# Nanobody substitutions against a bacterial RNA methyltransferase

The target is a bacterial RNA methyltransferase, or possibly one domain of it. Its site spans strands and loops, with aromatic and methionine side chains alongside several charged ones.

Target sequence: MVYDQNLELAIDGVCNRWRGLKKKSMFGGIGYLLNGNMAFGIWQDHLVVRCGPKPYQECLEKDHTRVFDVTGRVMKGWVMVAPAGWAKTATLKAWMEIGRSFAKTLPPK

Starting nanobody sequence: QVQLVESGGGLVQAGGSLKVSCAASGRTSGIDAMAWFRQAPGKEREFVSGISRGGYINYADSVKGRFTISRDNTKNTVSLQMDSLKPEDTAVYYCAAEVWDGGDDPWANSTTYWGQGTQVTVSS

In silico complex, binder last:
């Protein structure tokens, strides 16, 4: 596996009863899509969170975050969270809820 | 709309080296990432290495330190230099490309294209 398996297990444990989520593998990562829209995922050892435009600047100001630029450009409304930022279950769940909340605002696909 | 053609496969002795290459053609402007997968007989296809448009590189644990991926974005070519080859590296190596329309969701709005594969055989 090219992404952190402990992170995948932790995410699965938090969201195992969340409805509408499907995993989609991509090169080097995995996304959790809520009704066809990316909410959160994994890239290498980082948690990827689609927080959306309103919370974006606040999320980037938190410790252990950086821009998501895997695509070759900075994706506004998306952050990456280093291991220290997702290591505790409560903090991981808080990040996942941010992504889930944004994805819920989008039309199903 | 994207076609991928692998080349460079062959037979090599354990401990040896081989380079496989993949050329993308067609509507290549949307290629967001390119990768190598491999499939040994009786096994599922597994990820080997990938490189994103942003320059992020991943390797499967089994090949780290032995394989090196590189990409020429202007030619839409990806190569995999395979050193210190082992018999367990024997597989058909497939090139893959993820094509994304540049919208707001690279996971939701991407399509994966596959090549036909090139055989790599490592004899002991």
């Amino acid at each position: 596996m090219v992404y952190d398996q402990n992170l995948e297990l932790a995410i699965d444990g938090v969201c195992n009863r969340w409805r509408g989520l499907k995993k989609k593998s991509m090169f080097g990562g995995i996304g959790y899509l809520l009704n066809g829209n990316m909410a959160f995922g994994i890239w290498q050892d980082h948690l990827v969170v689609r927080c959306g435009p309103k919370p974006y600047q606040e999320c980037l100001e938190k410790d252990h975050t950086r821009v998501f630029d895997v695509t070759g450009r900075v994706m506004k409304g998306w952050v990456m969270v280093a291991p220290a930022g997702w290591a505790k279950t409560a903090t991981l769940k808080a990040w996942m809820e941010i992504g889930r909340s944004f994805a819920k605002t989008l039309p199903p696909k | 709309q994207v076609q991928l053609v692998e080349s460079g496969g062959g037979l090599v002795q354990a401990g040896g080296s081989l380079k496989v290459s993949c050329a993308a053609s067609g509507r290549t402007s949307g290629i967001d990432a390119m990768a190598w997968f491999r499939q040994a007989p009786g096994k599922e296809r597994e990820f080997v290495s990938g490189i994103s448009r942003g320059g992020y590189i991943n390797y499967a644990d089994s090949v780290k330190g032995r394989f090196t991926i590189s990409r020429d974005n202007t030619k839409n070519t990806v190569s995999l230099q395979m050193d210190s080859l082992k018999p367990e590296d024997t597989a058909v190596y497939y090139c893959a490309a993820e094509v994304w329309d540049g919208g707001d969701d690279p996971w939701a709005n991407s399509t994966t294209y596959w090549g036909q594969g090139t055989q790599v055989t490592v004899s002991s």

All structures and outcomes here come from computer prediction, not from measurement. Numbering runs sequentially along each chain and follows no antibody scheme. Every substitution is made in the binder, on the best design so far, called the reference.

1. In CDR3, Glu98 lies against target Met26 and Phe27, while Asp105 forms a salt bridge with target Arg50 and a hydrogen bond to the Met38 backbone. Would you expect Glu98 to Val with Asp105 to Ser to destabilise the complex? Yes, it is predicted to be less stable, so the reference stays. Val98 finds no steady partner and Ser105 only grazes the target. Both shorter side chains give up contacts, but this trial cannot divide the blame.

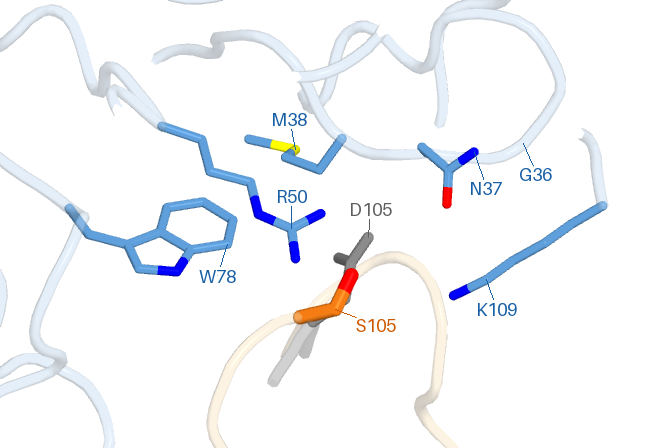
Asp105 to Ser is shown near target Met38, Arg50 and Lys109, with the old side chain gray, the new one orange and target residues blue. The close-ups each come from a single predicted structure, whose polar contacts are dashed; some don't hold up in repeat predictions, and the text doesn't count them.

2. Tyr56 in CDR2 touches target Trp43, Arg66, Asp69 and Val70, and Trp107 in CDR3 covers a patch including target Met26, Ile30, Met38 and Phe68. Would Tyr56 to Trp with Trp107 to Phe make the binder better? Probably, yes, according to the prediction, and both enter the reference. Trp56 keeps a hydrogen bond to target Asp69 and extends to Gln44, His46 and Met80, while Phe107 retains the hydrophobic heart of its patch. The broader ring at 56 may supply the gain, although neither substitution is tested alone.

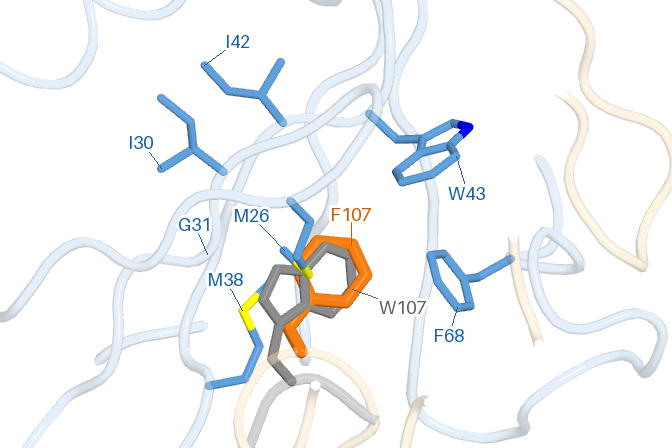
Trp107 to Phe is shown among target Met26, Ile30, Met38 and Phe68.

3. Gly102 in CDR3 brushes target Arg73, and Asp105 now pairs with both target Arg50 and Lys109. Can Gly102 to Met with Asp105 to Thr be regarded as beneficial for engagement of the target? No, the pair is predicted to be detrimental and is dropped. Met102 reaches target Thr71, but Thr105 loses the salt bridges. The cost could come from the missing charge, the loss of glycine's flexibility, or both.

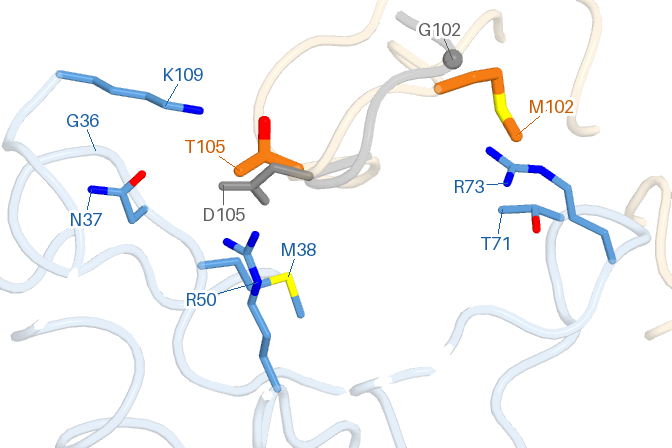
Gly102 to Met and Asp105 to Thr are shown with target Arg50, Thr71, Arg73 and Lys109.

4. Ser52 in CDR2 hydrogen-bonds to the backbone of target Val70, and Glu98 to that of target Phe27. Would you expect Ser52 to Phe with Glu98 to Gln to destabilise the complex? Yes, the modelled complex is likely destabilised, and neither is kept. Phe52 meets target Phe27, Trp43 and Val70, and Gln98 still touches Phe27, but both hydrogen bonds disappear. The added hydrophobic contact apparently fails to offset what is lost.

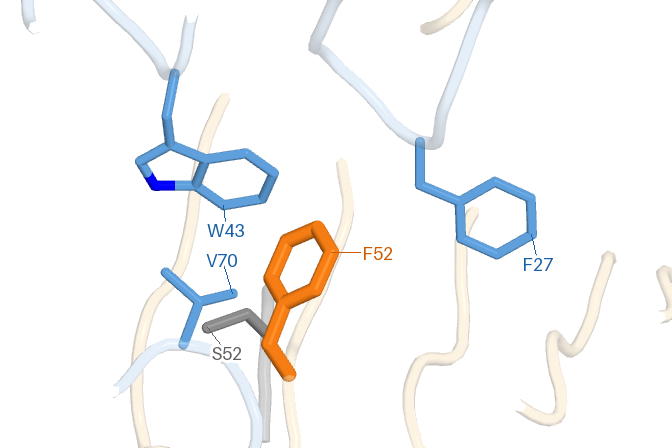
Ser52 to Phe is shown beside target Phe27, Trp43 and Val70.

5. Glu98 rests against target Met26 and Phe27 and bonds to the latter's backbone. Would Glu98 to Gln alone make the binder better? Probably not; the prediction looks worse, and glutamate stays. Gln98 retains only the packing against target Phe27. Because the two side chains are nearly the same size, charge or hydrogen-bonding pattern probably matters here.

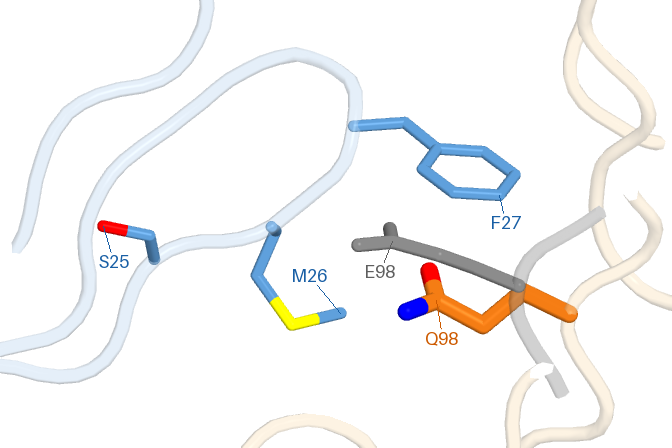
Glu98 to Gln is shown with target Ser25, Met26 and Phe27.

6. Ser110 in CDR3 sits against target Met26. Can Ser110 to Glu be regarded as beneficial for engagement? No, its computed effect is detrimental, so serine remains. Glu110 contacts target Lys24 instead, without forming a salt bridge. A long, charged side chain may fit poorly where a small one lies beside methionine.

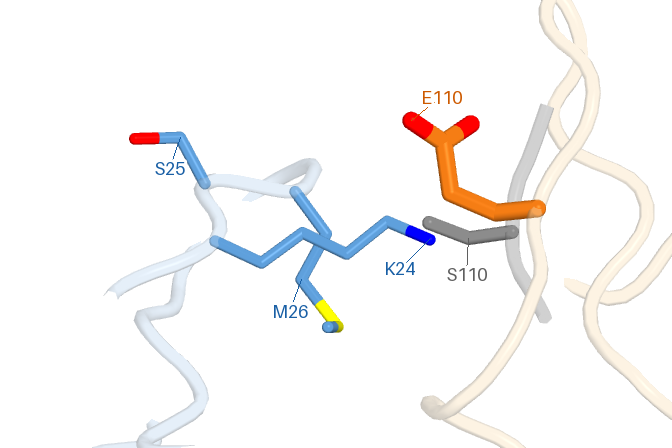
Ser110 to Glu is shown with target Lys24, Ser25 and Met26.

7. Ser52 bonds to the backbone of target Val70, while Asp105 engages target Met38, Arg50 and Lys109. Would you expect Ser52 to Val with Asp105 to Glu to destabilise the complex? Yes, lower stability is predicted, and the reference holds. Glu105 preserves the salt bridges and backbone hydrogen bond, whereas Val52 touches target Trp43 and Val70 with no hydroxyl to offer. That missing hydroxyl is a plausible cause, though the longer acid may also contribute.

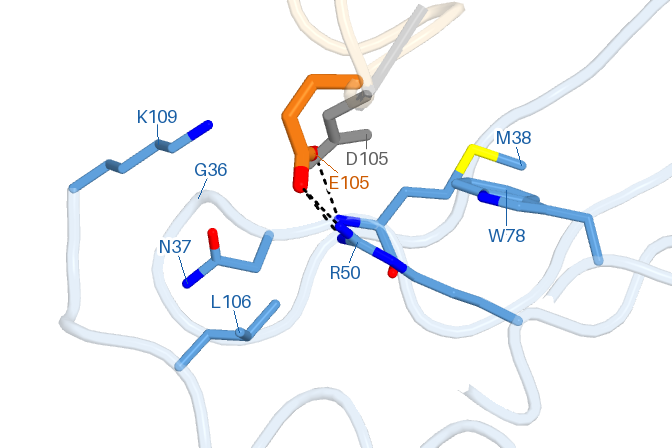
Asp105 to Glu is shown near target Met38, Arg50, Trp78 and Lys109.

8. Gly102 makes only glancing contact with target Arg73. Would Gly102 to Ser make the binder better? Probably not; it looks worse in the model and is discarded. Ser102 is just as peripheral, while binder Asp105 loses its salt bridge to target Lys109. Local contacts explain little, but glycine may permit a loop shape that serine and methionine disfavour.

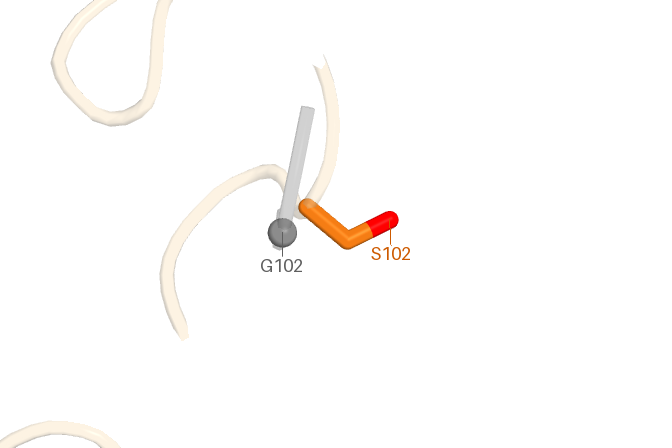
Gly102 to Ser is shown with no target residue near enough to be drawn.

9. Asp105 pairs with target Arg50 and Lys109 and bonds to the Met38 backbone. Can Asp105 to Ser alone be regarded as beneficial for engagement? No, it is predicted to be about inconsequential, and the reference keeps aspartate. Ser105 gives up those interactions and scarcely reaches the target. Perhaps the salt bridges do little more than repay the cost of taking charged groups out of water. This points to Val98 as the likelier problem in trial 1.

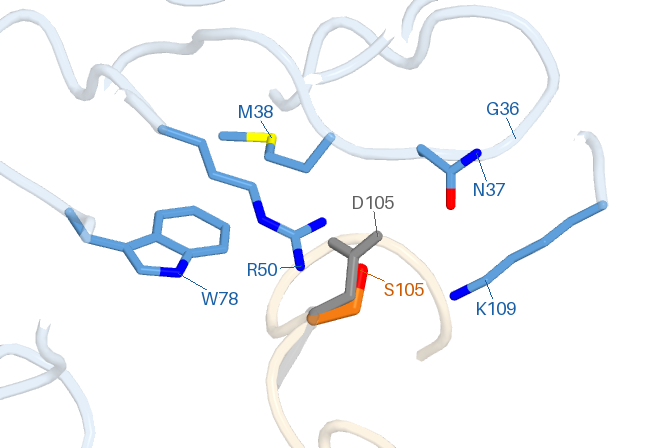
Asp105 to Ser is shown with target Met38, Arg50, Trp78 and Lys109.

10. Asp32 in CDR1 skims target Val70 and Thr71, and Pro106 in CDR3 lies against target Thr71, Met75 and Trp78. Would you expect Asp32 to Ser with Pro106 to Phe to destabilise the complex? No, the modelled complex is likely stabilised, and both join the reference. Ser32 remains marginal, but Phe106 contacts target Met26, Trp43, Phe68, Val70, Thr71 and Met75. An aromatic ring filling this largely hydrophobic surface is a likely explanation, though its effect is not isolated.

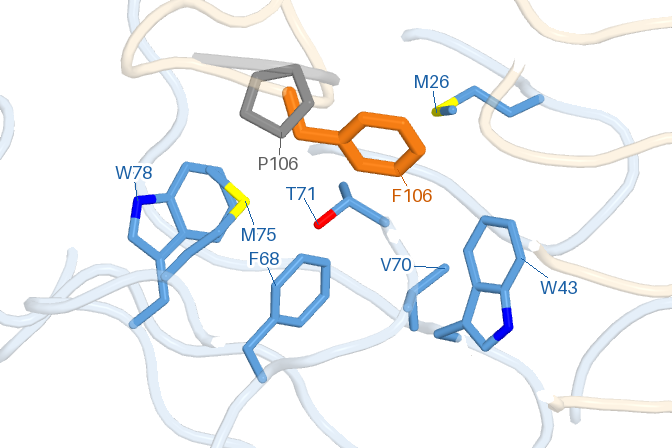
Pro106 to Phe is shown among target Met26, Trp43, Phe68, Thr71 and Met75.

11. Trp56 spreads across target Trp43, Gln44, His46, Arg66, Val70 and Met80, while Glu98 touches target Met26 and Phe27. Would Trp56 to Tyr with Glu98 to Gln make the binder better? Probably not; the computed result is worse, so neither carries forward. Tyr56 covers less of the target, though it still bonds to Asp69. Gln98 here bonds to the target Phe27 backbone, so that bond alone does not secure a good result. The smaller ring, the lost charge or both may be responsible.

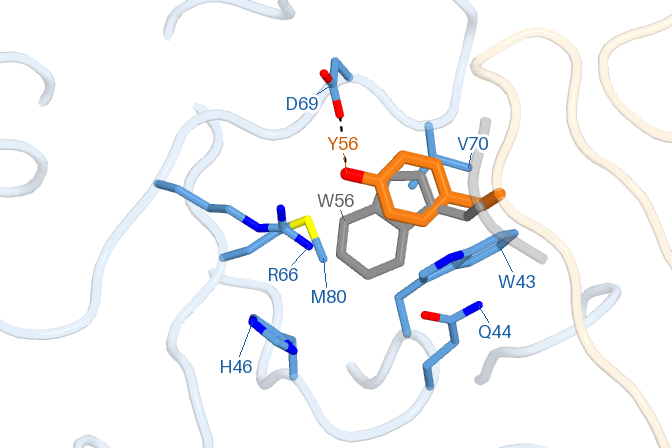
Trp56 to Tyr is shown with target Trp43, His46, Arg66, Asp69 and Met80.

12. Gly54 in CDR2 makes a backbone-to-backbone hydrogen bond with target Val70, and Asp105 pairs with target Arg50 and Lys109. Can Gly54 to Arg with Asp105 to Ser be regarded as beneficial for engagement? No, the pair is predicted to be strongly detrimental and is rejected. Arg54 forms a salt bridge with target Asp69 but approaches the like-charged Arg66. Ser105 makes little contact, and binder Ser52 loses target Val70. Since Ser105 was tolerated earlier, arginine disturbing CDR2 is the likelier cause.

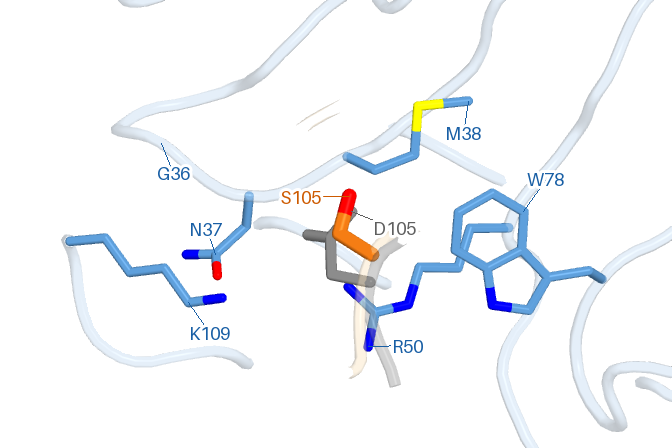
Asp105 to Ser is shown alongside target Met38, Arg50, Trp78 and Lys109.

13. Binder Asn109, in CDR3, lightly touches target Lys24 and Lys109. Would you expect Asn109 to Ser to destabilise the complex? No, greater stability is predicted, and this design becomes the reference. Ser109 merely grazes target Lys24, so the contacts do not explain the gain. An effect on loop shape is possible.

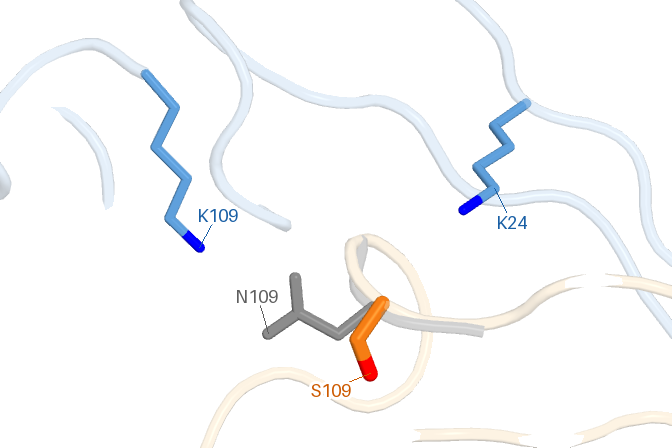
Asn109 to Ser is shown near target Lys24 and Lys109.

14. Ala33 in CDR1 nestles against target Phe27 and Trp43, while Asp105 engages target Met38, Arg50 and Lys109. Would Ala33 to Ile with Asp105 to Ser make the binder better? Probably not; the prediction looks far worse, and the reference stands. Ile33 touches the same rings, Ser105 loses the salt bridges, and binder hydrogen bonds to target Phe27, Arg73 and Trp78 vanish. Given trial 9, the bulkier isoleucine probably crowds a tight space.

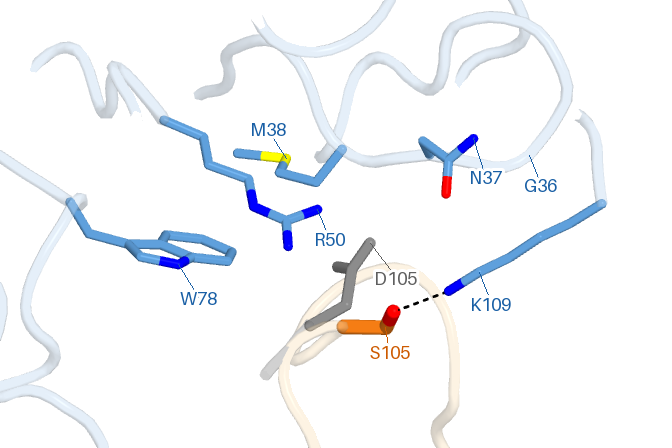
Asp105 to Ser is shown beside target Met38, Arg50, Trp78 and Lys109.

15. Ala108 in CDR3 hydrogen-bonds through its backbone to target Lys24. Can Ala108 to Phe be regarded as beneficial for engagement? No, it is modelled as detrimental, so alanine stays. Phe108 keeps the bond and adds contact with target Leu33 and Lys109, while binder Phe107 loses target Val48. The new ring may unsettle its neighbour.

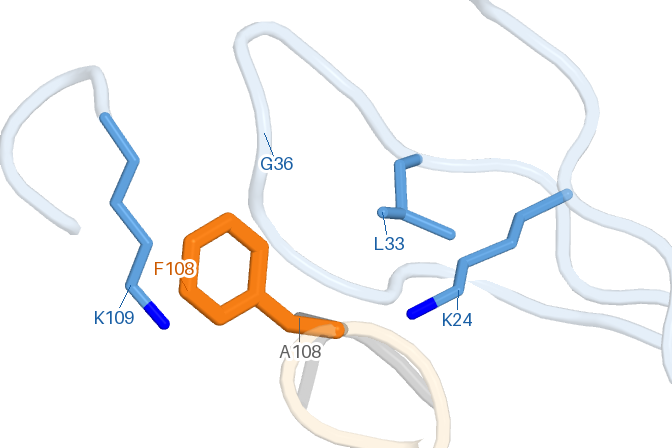
Ala108 to Phe is shown with target Lys24, Leu33, Gly36 and Lys109.

16. Glu98 lies against target Met26 and Phe27 and again bonds to the Phe27 backbone. Would you expect Glu98 to Trp to destabilise the complex? Yes, a large loss of stability is predicted, and glutamate is retained. Trp98 adds contact with target Trp43 but loses the hydrogen bond, and the CDR3 backbone loses bonds to target Arg73 and Trp78. Besides removing the charge, the large ring probably displaces the loop.

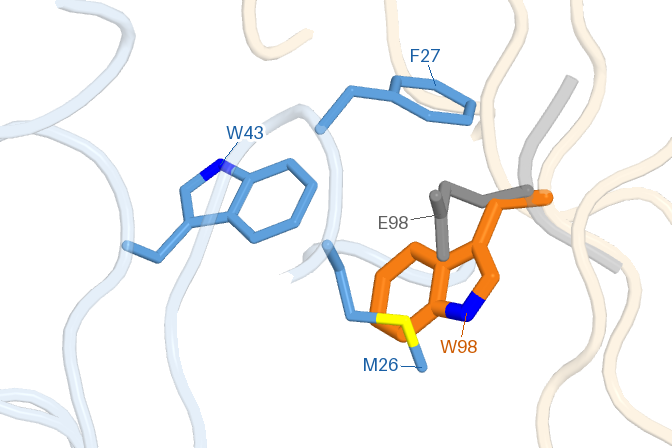
Glu98 to Trp is shown with target Met26, Phe27 and Trp43.

The best design is the reference from trial 13, which is predicted to be far better than the start and has a confidently modelled interface. It carries Asp32 to Ser, Tyr56 to Trp, Pro106 to Phe, Trp107 to Phe and Asn109 to Ser.

Final nanobody sequence: QVQLVESGGGLVQAGGSLKVSCAASGRTSGISAMAWFRQAPGKEREFVSGISRGGWINYADSVKGRFTISRDNTKNTVSLQMDSLKPEDTAVYYCAAEVWDGGDDFFASSTTYWGQGTQVTVSS

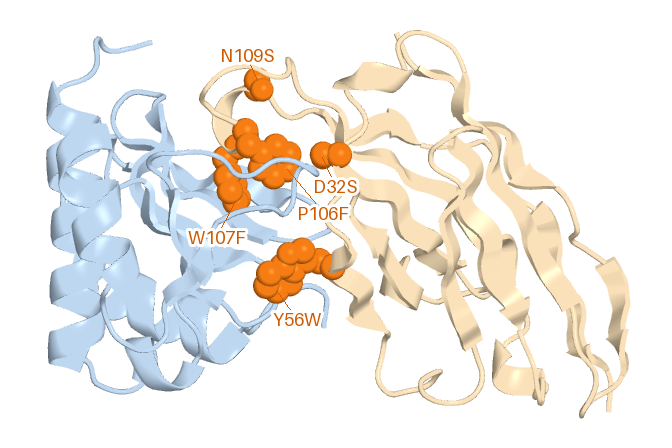
The whole final complex is shown with the target pale blue, the binder pale orange and the side chains that differ from the start as orange spheres.

The predictions favour a binder that covers the target's hydrophobic surface with aromatic rings: Trp56 near target Trp43 and Met80, and Phe106 and Phe107 near target Met26 and Phe68. Each arrived with a second substitution, so their individual value is inferred. Around them, the predictions favour glutamate at binder position 98, beside target Phe27, and the small Ser52 and Gly54, which bond to the target Val70 backbone. Small side chains also appear to suit binder Ala33, Gly102, Ala108, Ser109 and Ser110.

Binder Asp105 makes conspicuous salt bridges, yet serine does about as well when tested alone. The changes to avoid are replacing Glu98 and enlarging the binder's small interface residues, since designs that do so are predicted to be worse even when they gain contacts.